Side-chain changes in an antibody Fv modelled against a YD repeat-containing protein

The target was a YD repeat-containing protein from Streptosporangiales, with this sequence: MPTYRIQPLEGSPRTVQALRFRSDDEHVYFEDRVQGSWQPVLELPLAEVQHVQRRLNETNGSWIWVTEPVRRMTL

The starting antibody Fv, numbered sequentially along each chain, was: VH: QVQLVQSGAEVKKPGASVKVSCKASGYNVLLHTLNWMRQAPGQGLEWMGWIIPFFGTTKYADKFQGRVTFTLDTSISTAYMELSRLRSDDTAVYYCARKRPFSPELDYWGQGTLVTVSS VL: DVVMTQSPLSLPVTLGQPASISCRSSQSLLSRFGNNSLHWYLQKPGQSPQLLIYKASNRASGVPDRFSGSGSGTDFTLKISRVEAEDVGVYYCMQYLQNTTTFGQGTKLEIK

Folding the sequences together gives this model.
Amino acid sequence: MPTYRIQPLEGSPRTVQALRFRSDDEHVYFEDRVQGSWQPVLELPLAEVQHVQRRLNETNGSWIWVTEPVRRMTL
Amino acid sequence: QVQLVQSGAEVKKPGASVKVSCKASGYNVLLHTLNWMRQAPGQGLEWMGWIIPFFGTTKYADKFQGRVTFTLDTSISTAYMELSRLRSDDTAVYYCARKRPFSPELDYWGQGTLVTVSS
Amino acid sequence: DVVMTQSPLSLPVTLGQPASISCRSSQSLLSRFGNNSLHWYLQKPGQSPQLLIYKASNRASGVPDRFSGSGSGTDFTLKISRVEAEDVGVYYCMQYLQNTTTFGQGTKLEIK
């Protein structure tokens, strides 16, 4: 189960376990697959999320946080 | 199975404060944004704001900024709305409602709490 | 704040006739992805509001095809092609741009 770390605009980051995340123009969604359908684990307003990171385990037994793309901004 | 149960009706005098509770059951309260609305007698719905339980962050409609506070006690899965410096036009039924994932719909509503502010 | 203005506020309609409800916002509701963050709800007597139309023109699941939504930017319309007795209630337009919510004043639809 992937582990995500979510940084709010203010305050400390928090973690959630989910199979995937996605976003649209209003929210970030963290989802699991239950009985053949995607079910929400967590939904957050996009404007309240600074960034999302995914835990990546390395072969030496350590791990790092990799920043995931959350927003697609057109300039 | 999802339920939002609100505290009972209250009668208040102008200048007082009221604190309405909203107890969630049947789902993990941390995972869904909770909205607060009110509806004055014979009037339409008015959005007061939301709380994101996962972060404990809040957003208030401009009309209520400085008078309203949303809090959450996760140990008892209960959200609170406190409105201060009450006036007669704050007489309304107050609702909490859960945001449906993947939809703009508010899918579960509390039964409402009548707050009467006597002039 | 975004201000949502509905008209009419009271809408008596003869059974079987069409109805039309207008909603205007003080700011554009068109997102940077080309979607209008404007939604229509029906609050039937004694019930909580239920979603009819989302993103201006998409019918929610289970909503009859006599309901349709149109418009973009600041001006939106809900139409009912033939009003039925079960359509009685208060109709709200609602915006959800930038994680704030604003309802219109409501339009009370009645059978005359």

All structures and outcomes described here were computed, not measured, with each design judged at its predicted interface.

The first variant had glycine in place of heavy-chain Phe102, in CDR-H3. The phenylalanine had rested against target Arg22, Tyr29, Glu31 and Pro40, with a backbone hydrogen bond to target Glu43. With glycine, the design was predicted to rank above the starting design as a binder. The ring's contacts disappeared but the backbone bond remained, while heavy-chain Phe54 gained contact with target Thr15 and Val16, and heavy-chain Phe55 with target Glu48. Removing the ring may have let the heavy-chain loops settle more comfortably on the target. Gly102 was carried forward.

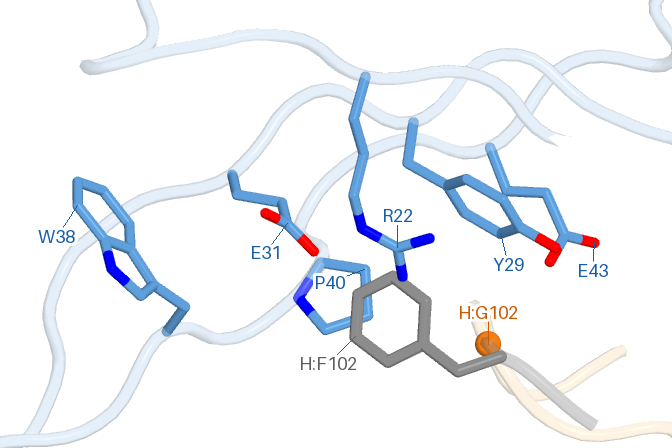
Glycine in place of heavy-chain Phe102 is shown with the old residue in gray, the new in orange, and target residues including Arg22, Tyr29, Pro40 and Glu43 in blue. Each close-up shows one of several predicted models, with close polar atoms joined by dashes; the description keeps to bonds found in a majority of the models.

The next variant had threonine in place of heavy-chain Leu30, a CDR-H1 residue that only grazed target Leu42. For predicted binding, the change was neutral. Threonine made no consistent contact with the target, and the leucine had probably contributed too little to be missed. Leu30 was retained.

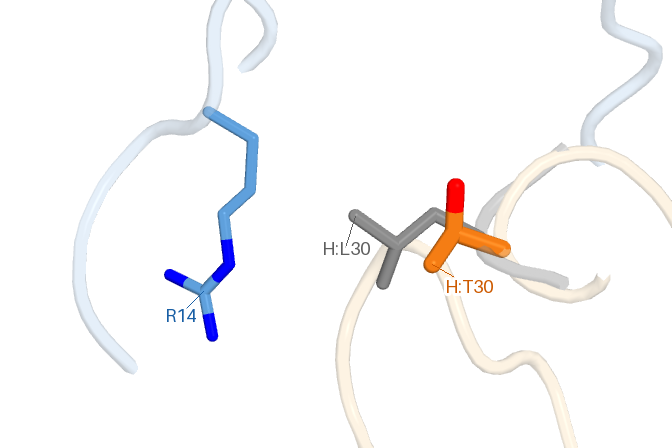
Threonine in place of heavy-chain Leu30 is shown with target Arg14.

Glycine was then tried in place of heavy-chain Ser103, which brushed target Glu43 from CDR-H3. Predicted binding was lower than for the best design so far. Gly103 made only glancing contact with target His27, Tyr29 and Glu43, and heavy-chain Phe55 lost its packing against target Glu48 and Val49. Glycine allows a backbone more freedom, and a second one directly after Gly102 may have left the loop too loose. Ser103 was kept.

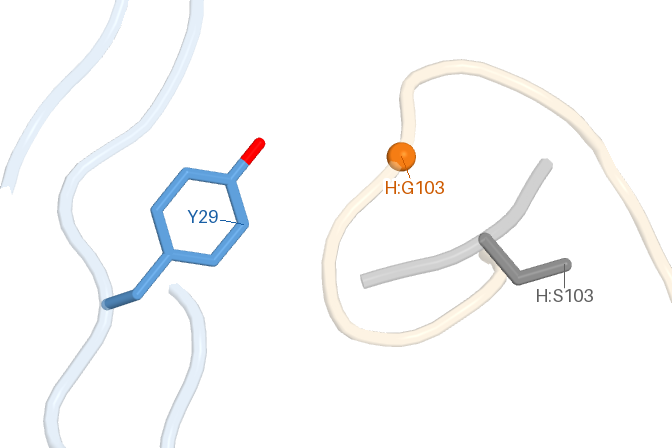
Glycine in place of heavy-chain Ser103 is shown with target Tyr29.

In CDR-L3, threonine was put in place of light-chain Asn99, which lay against target Pro45. This variant was expected to rank alongside the best design so far. Threonine met the same proline, suggesting that either small polar side chain could supply the contact. The change was not adopted.

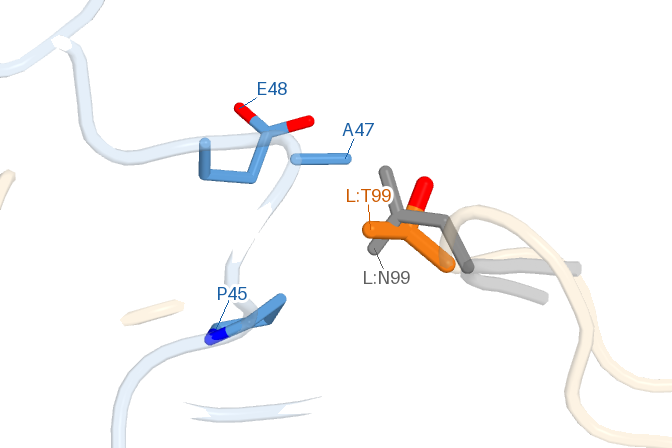
Threonine in place of light-chain Asn99 is shown with target Pro45, Ala47 and Glu48.

Another variant in that loop had threonine in place of light-chain Tyr96, which leaned on target His27. For binding to the target, the change was predicted to be beneficial. Thr96 had no persistent target contact of its own, but heavy-chain Pro101 now reached target Leu42. The benefit was probably indirect, with the smaller residue leaving room for CDR-H3 to fit against a hydrophobic part of the target. The variant carrying heavy-chain Gly102 and light-chain Thr96 became the best design so far.

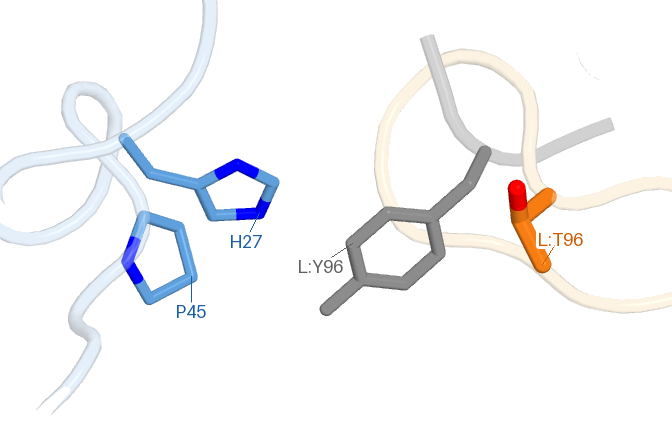
Threonine in place of light-chain Tyr96 is shown with target His27 and Pro45.

On that background, isoleucine was put in place of heavy-chain Gly102, whose backbone was hydrogen-bonded to target Glu43. Predicted binding was far lower. The bond survived, and heavy-chain Leu31 and Ile52 picked up target Val41 and Glu48, respectively. However, heavy-chain Phe54 parted from target Thr15, Phe55 from target Glu48, and Pro101 from target Val41. Isoleucine branches close to the backbone and may have forced a less suitable loop shape. Gly102 stayed.

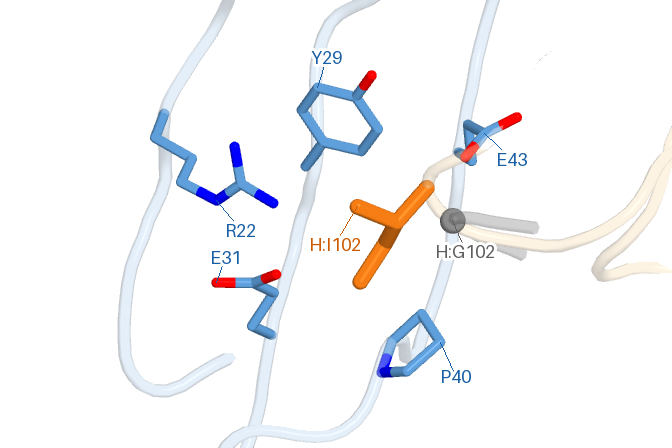
Isoleucine in place of heavy-chain Gly102 is shown with target Arg22, Tyr29, Glu31, Pro40 and Glu43.

The following variant had tyrosine in place of heavy-chain Ser103, the residue in faint contact with target Glu43. It ranked alongside the best design so far in the predictions. Despite its size, tyrosine only skimmed target Pro40 and Glu43. The position seemed to have room for a ring without offering it a useful surface, and serine was retained.

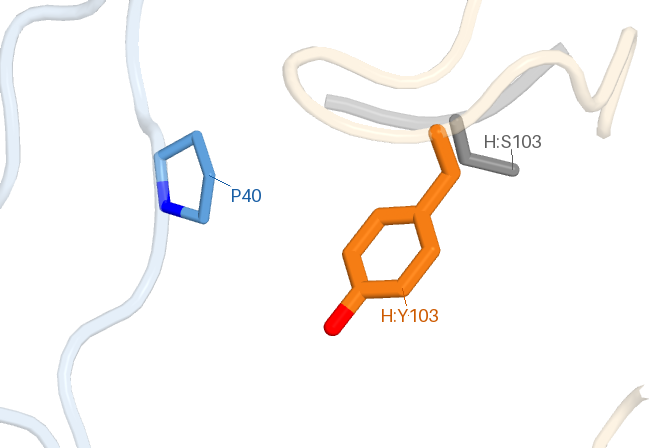
Tyrosine in place of heavy-chain Ser103 is shown with target Pro40.

In CDR-H2, aspartate was put in place of heavy-chain Phe54. The phenylalanine had sat among target Ile6, Arg14, Thr15, Val16, Leu42 and Leu44, all in strands, and made a backbone hydrogen bond to Arg14. The change was strongly detrimental to predicted binding. The variant could not be placed reliably on the target, so its contacts were unknown. A short, charged side chain was probably a poor substitute for a ring on this largely hydrophobic patch. Phe54 was kept.

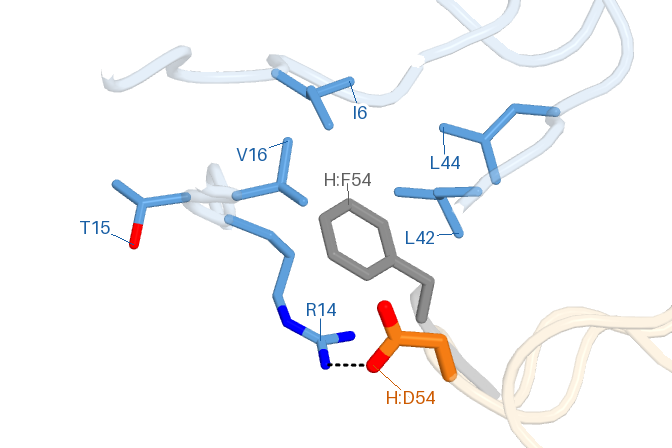
Aspartate in place of heavy-chain Phe54 is shown with target Ile6, Arg14, Thr15, Val16, Leu42 and Leu44.

Next came glycine in place of light-chain Asn99, which in the best design so far both touched target Pro45 and formed a hydrogen bond with target His27. Modelled binding was lower. Glycine had no lasting contact with the target, and heavy-chain Pro101 lost target Leu42. Taken with the earlier tolerance of threonine, this suggested that the position needed enough side chain to reach Pro45. Asn99 remained.

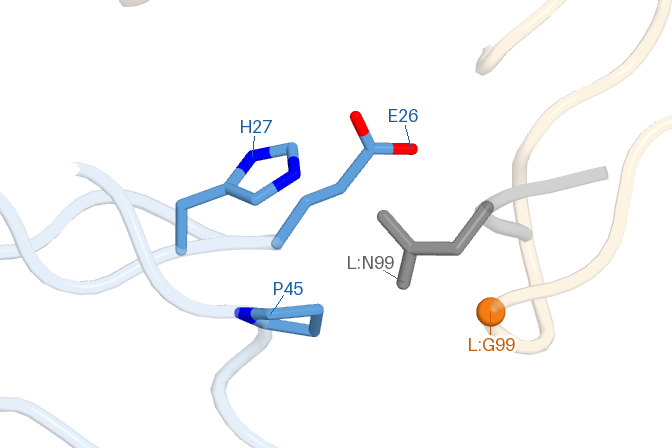
Glycine in place of light-chain Asn99 is shown with target Glu26, His27 and Pro45.

Asparagine was then tried in place of heavy-chain Phe54, the ring covering the target patch around Ile6, Val16, Leu42 and Leu44. The variant was predicted to rank far below the best design so far and was set aside. No trustworthy bound arrangement emerged. Because asparagine is uncharged, the aspartate result was unlikely to reflect charge alone, and loss of hydrophobic bulk could account for both.

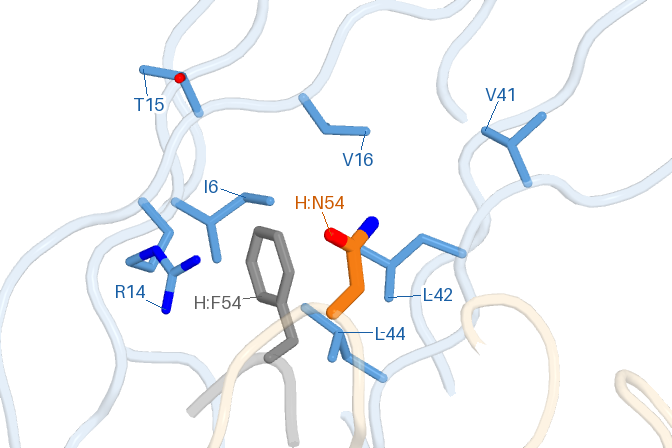
Asparagine in place of heavy-chain Phe54 is shown with target residues including Ile6, Arg14, Val16, Leu42 and Leu44.

In CDR-L1, histidine was put in place of light-chain Arg32, which rested on Met73 in a target loop. The change was computed to be neutral for binding. Histidine kept the methionine contact, which apparently required neither the length nor the full charge of arginine. Arg32 was retained.

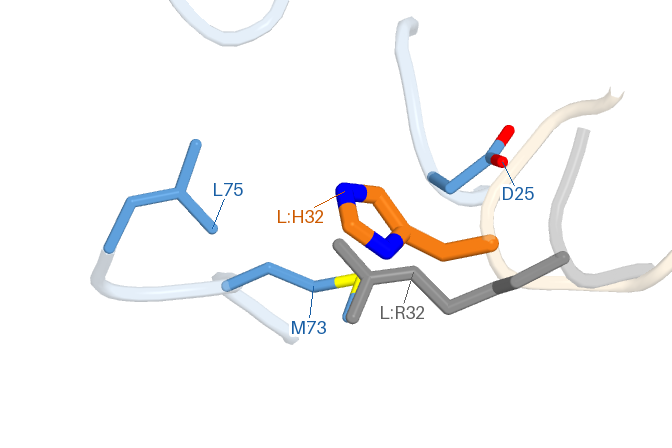
Histidine in place of light-chain Arg32 is shown with target Asp25, Met73 and Leu75.

A further variant had phenylalanine in place of light-chain Arg32, again at the contact with target Met73. Predicted binding held steady. Phenylalanine lay against target Met73 and Leu75 and formed a backbone hydrogen bond to target Asp25. The contacts did not explain why these additions brought no gain, and the change was not carried forward.

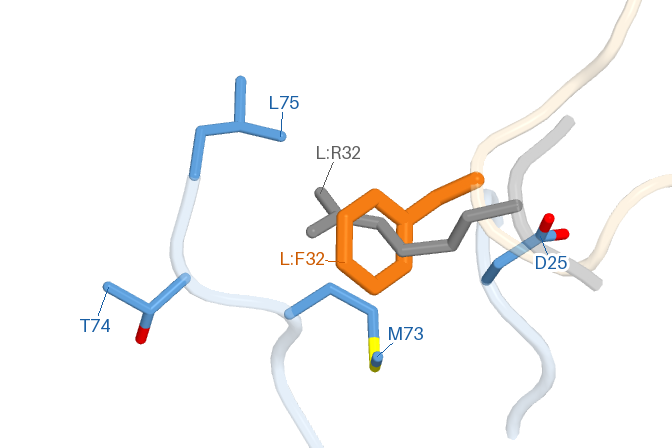
Phenylalanine in place of light-chain Arg32 is shown with target Asp25, Met73, Thr74 and Leu75, with the earlier binder superimposed on the new pose.

At the neighbouring position, arginine was put in place of light-chain Phe33, which touched target Asp25 and Met73. This design was expected to rank level with the best design so far. Arginine packed against target Asp25 and Arg71 and made a backbone hydrogen bond to Asp25. It also brought its positive charge close to that of Arg71, so repulsion may have offset the new bond. Phe33 stayed.

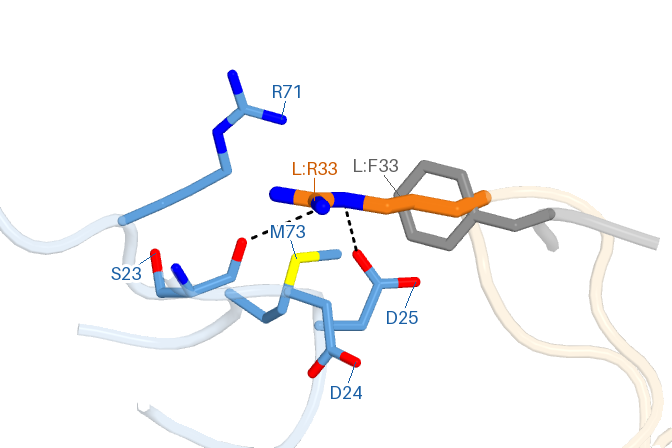
Arginine in place of light-chain Phe33 is shown with target residues including Asp25, Arg71 and Met73.

The next change was tyrosine in place of heavy-chain Phe55, a CDR-H2 residue nestled against target Ile6, Pro8, Leu44, Glu48 and Val49. For predicted binding, it was severely detrimental. Tyrosine kept only the contacts with Pro8 and Leu44. It differs from phenylalanine by a single hydroxyl, which this mostly nonpolar site probably could not accommodate without displacing the ring. Phe55 was kept.

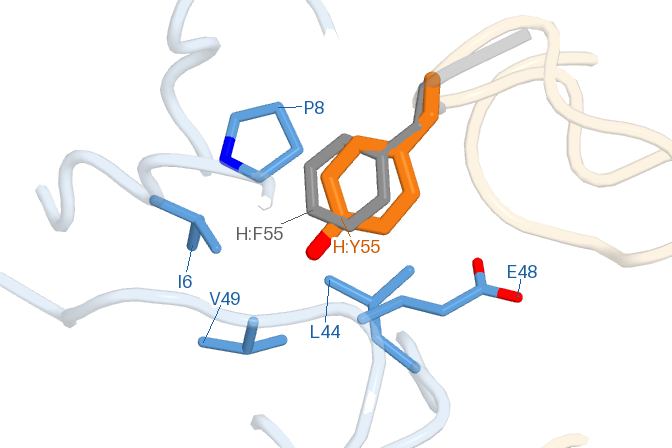
Tyrosine in place of heavy-chain Phe55 is shown with target Ile6, Pro8, Leu44, Glu48 and Val49.

Aspartate was then put in place of heavy-chain Gly102, the backbone partner of target Glu43. Computed binding was much lower. Aspartate kept the backbone bond and formed a salt bridge with target Arg22, but sat near the like charge of Glu43, and the binder shifted on the target. Heavy-chain Leu31, His32 and Ile52 gained contacts, while heavy-chain Phe54 lost target Thr15 and Phe55 lost target Glu48 and Val49. Repulsion and disturbed packing probably outweighed the salt bridge, and the change was dropped.

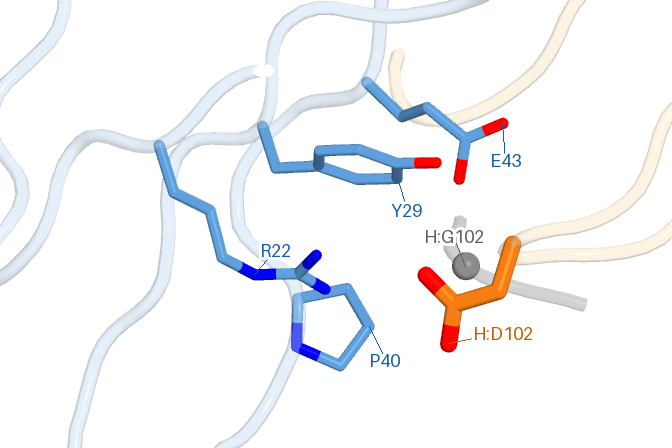
Aspartate in place of heavy-chain Gly102 is shown with target Arg22, Tyr29, Pro40 and Glu43.

Another variant had glutamine in place of heavy-chain Phe54, which spanned target Ile6, Arg14, Thr15, Val16, Leu42 and Leu44. It was predicted to rank far below the best design so far. Glutamine preserved the backbone bond to Arg14 but packed only against Leu42. New contacts from heavy-chain Ile52 and Pro101 and light-chain Phe33 did not compensate. Even a longer polar side chain seemed unable to cover the patch, and Phe54 remained.

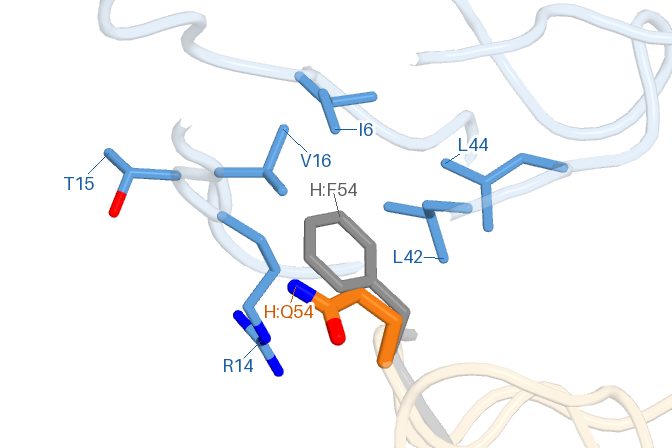
Glutamine in place of heavy-chain Phe54 is shown with target Ile6, Arg14, Thr15, Val16, Leu42 and Leu44.

Tyrosine was also tried in place of heavy-chain Gly102, whose only contact was the backbone bond to target Glu43. The change was detrimental to predicted binding. Tyrosine kept that bond, lay against target Tyr29, Glu31 and Pro40, and formed a hydrogen bond with Glu31. Yet heavy-chain Phe54 again lost target Thr15, and Phe55 lost target Glu48 and Val49. The ring's own contacts may have repaid part of that cost, which would explain a milder loss than with isoleucine or aspartate. Gly102 was retained.

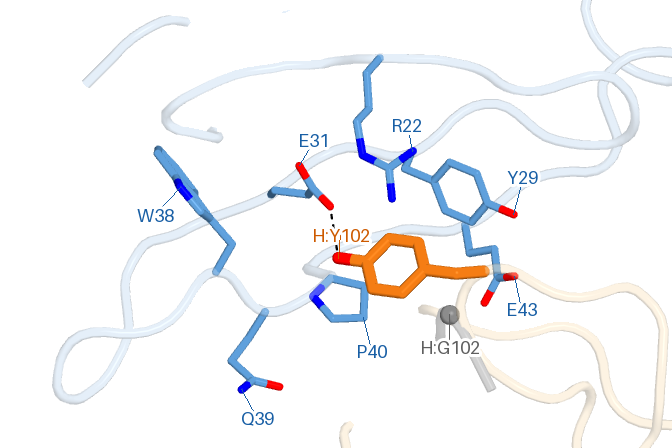
Tyrosine in place of heavy-chain Gly102 is shown with target residues including Tyr29, Glu31, Pro40 and Glu43.

The best design overall had glycine in place of heavy-chain Phe102 and threonine in place of light-chain Tyr96. It was predicted to rank far above the starting design, and its interface was modelled with moderate confidence.

Its sequence was: VH: QVQLVQSGAEVKKPGASVKVSCKASGYNVLLHTLNWMRQAPGQGLEWMGWIIPFFGTTKYADKFQGRVTFTLDTSISTAYMELSRLRSDDTAVYYCARKRPGSPELDYWGQGTLVTVSS VL: DVVMTQSPLSLPVTLGQPASISCRSSQSLLSRFGNNSLHWYLQKPGQSPQLLIYKASNRASGVPDRFSGSGSGTDFTLKISRVEAEDVGVYYCMQTLQNTTTFGQGTKLEIK

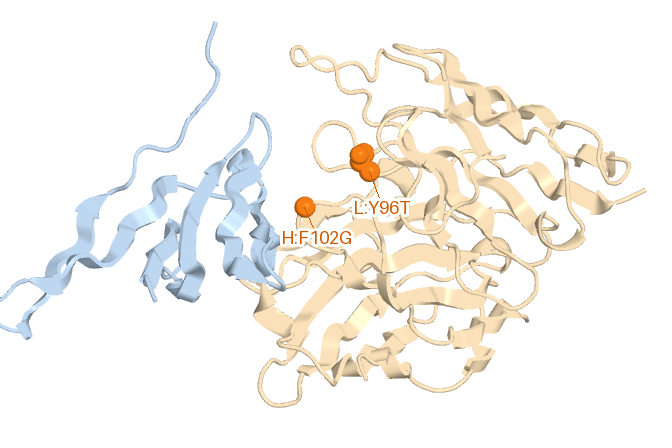
The whole final complex is shown with the target in pale blue, the binder in pale orange and the side chains that differ from the start as orange spheres.

Against this target, the predictions favored phenylalanines at heavy-chain positions 54 and 55, covering the hydrophobic surface formed by target Ile6, Pro8, Val16, Leu42, Leu44 and Val49. Around them, heavy-chain Leu31, Trp50 and Ile52 met target Leu42, Glu48 and Pro45, respectively, heavy-chain Pro101 lay along target Pro40 to Leu42, and heavy-chain Lys99 formed a salt bridge with target Glu43, although these supporting residues were never varied. The predictions also favored glycine at heavy-chain position 102, where the backbone alone bonded to Glu43, the smaller threonine over tyrosine at light-chain position 96, and a small polar side chain at light-chain position 99 to reach target Pro45. Heavy-chain position 30 and light-chain positions 32 and 33 tolerated the changes tried, without gain.

The predictions disfavored polar replacements for heavy-chain Phe54, a hydroxyl on Phe55, every side chain tried at heavy-chain position 102, and glycine at heavy-chain position 103 or light-chain position 99. Above all, they favored keeping the two CDR-H2 rings well seated over adding contacts elsewhere.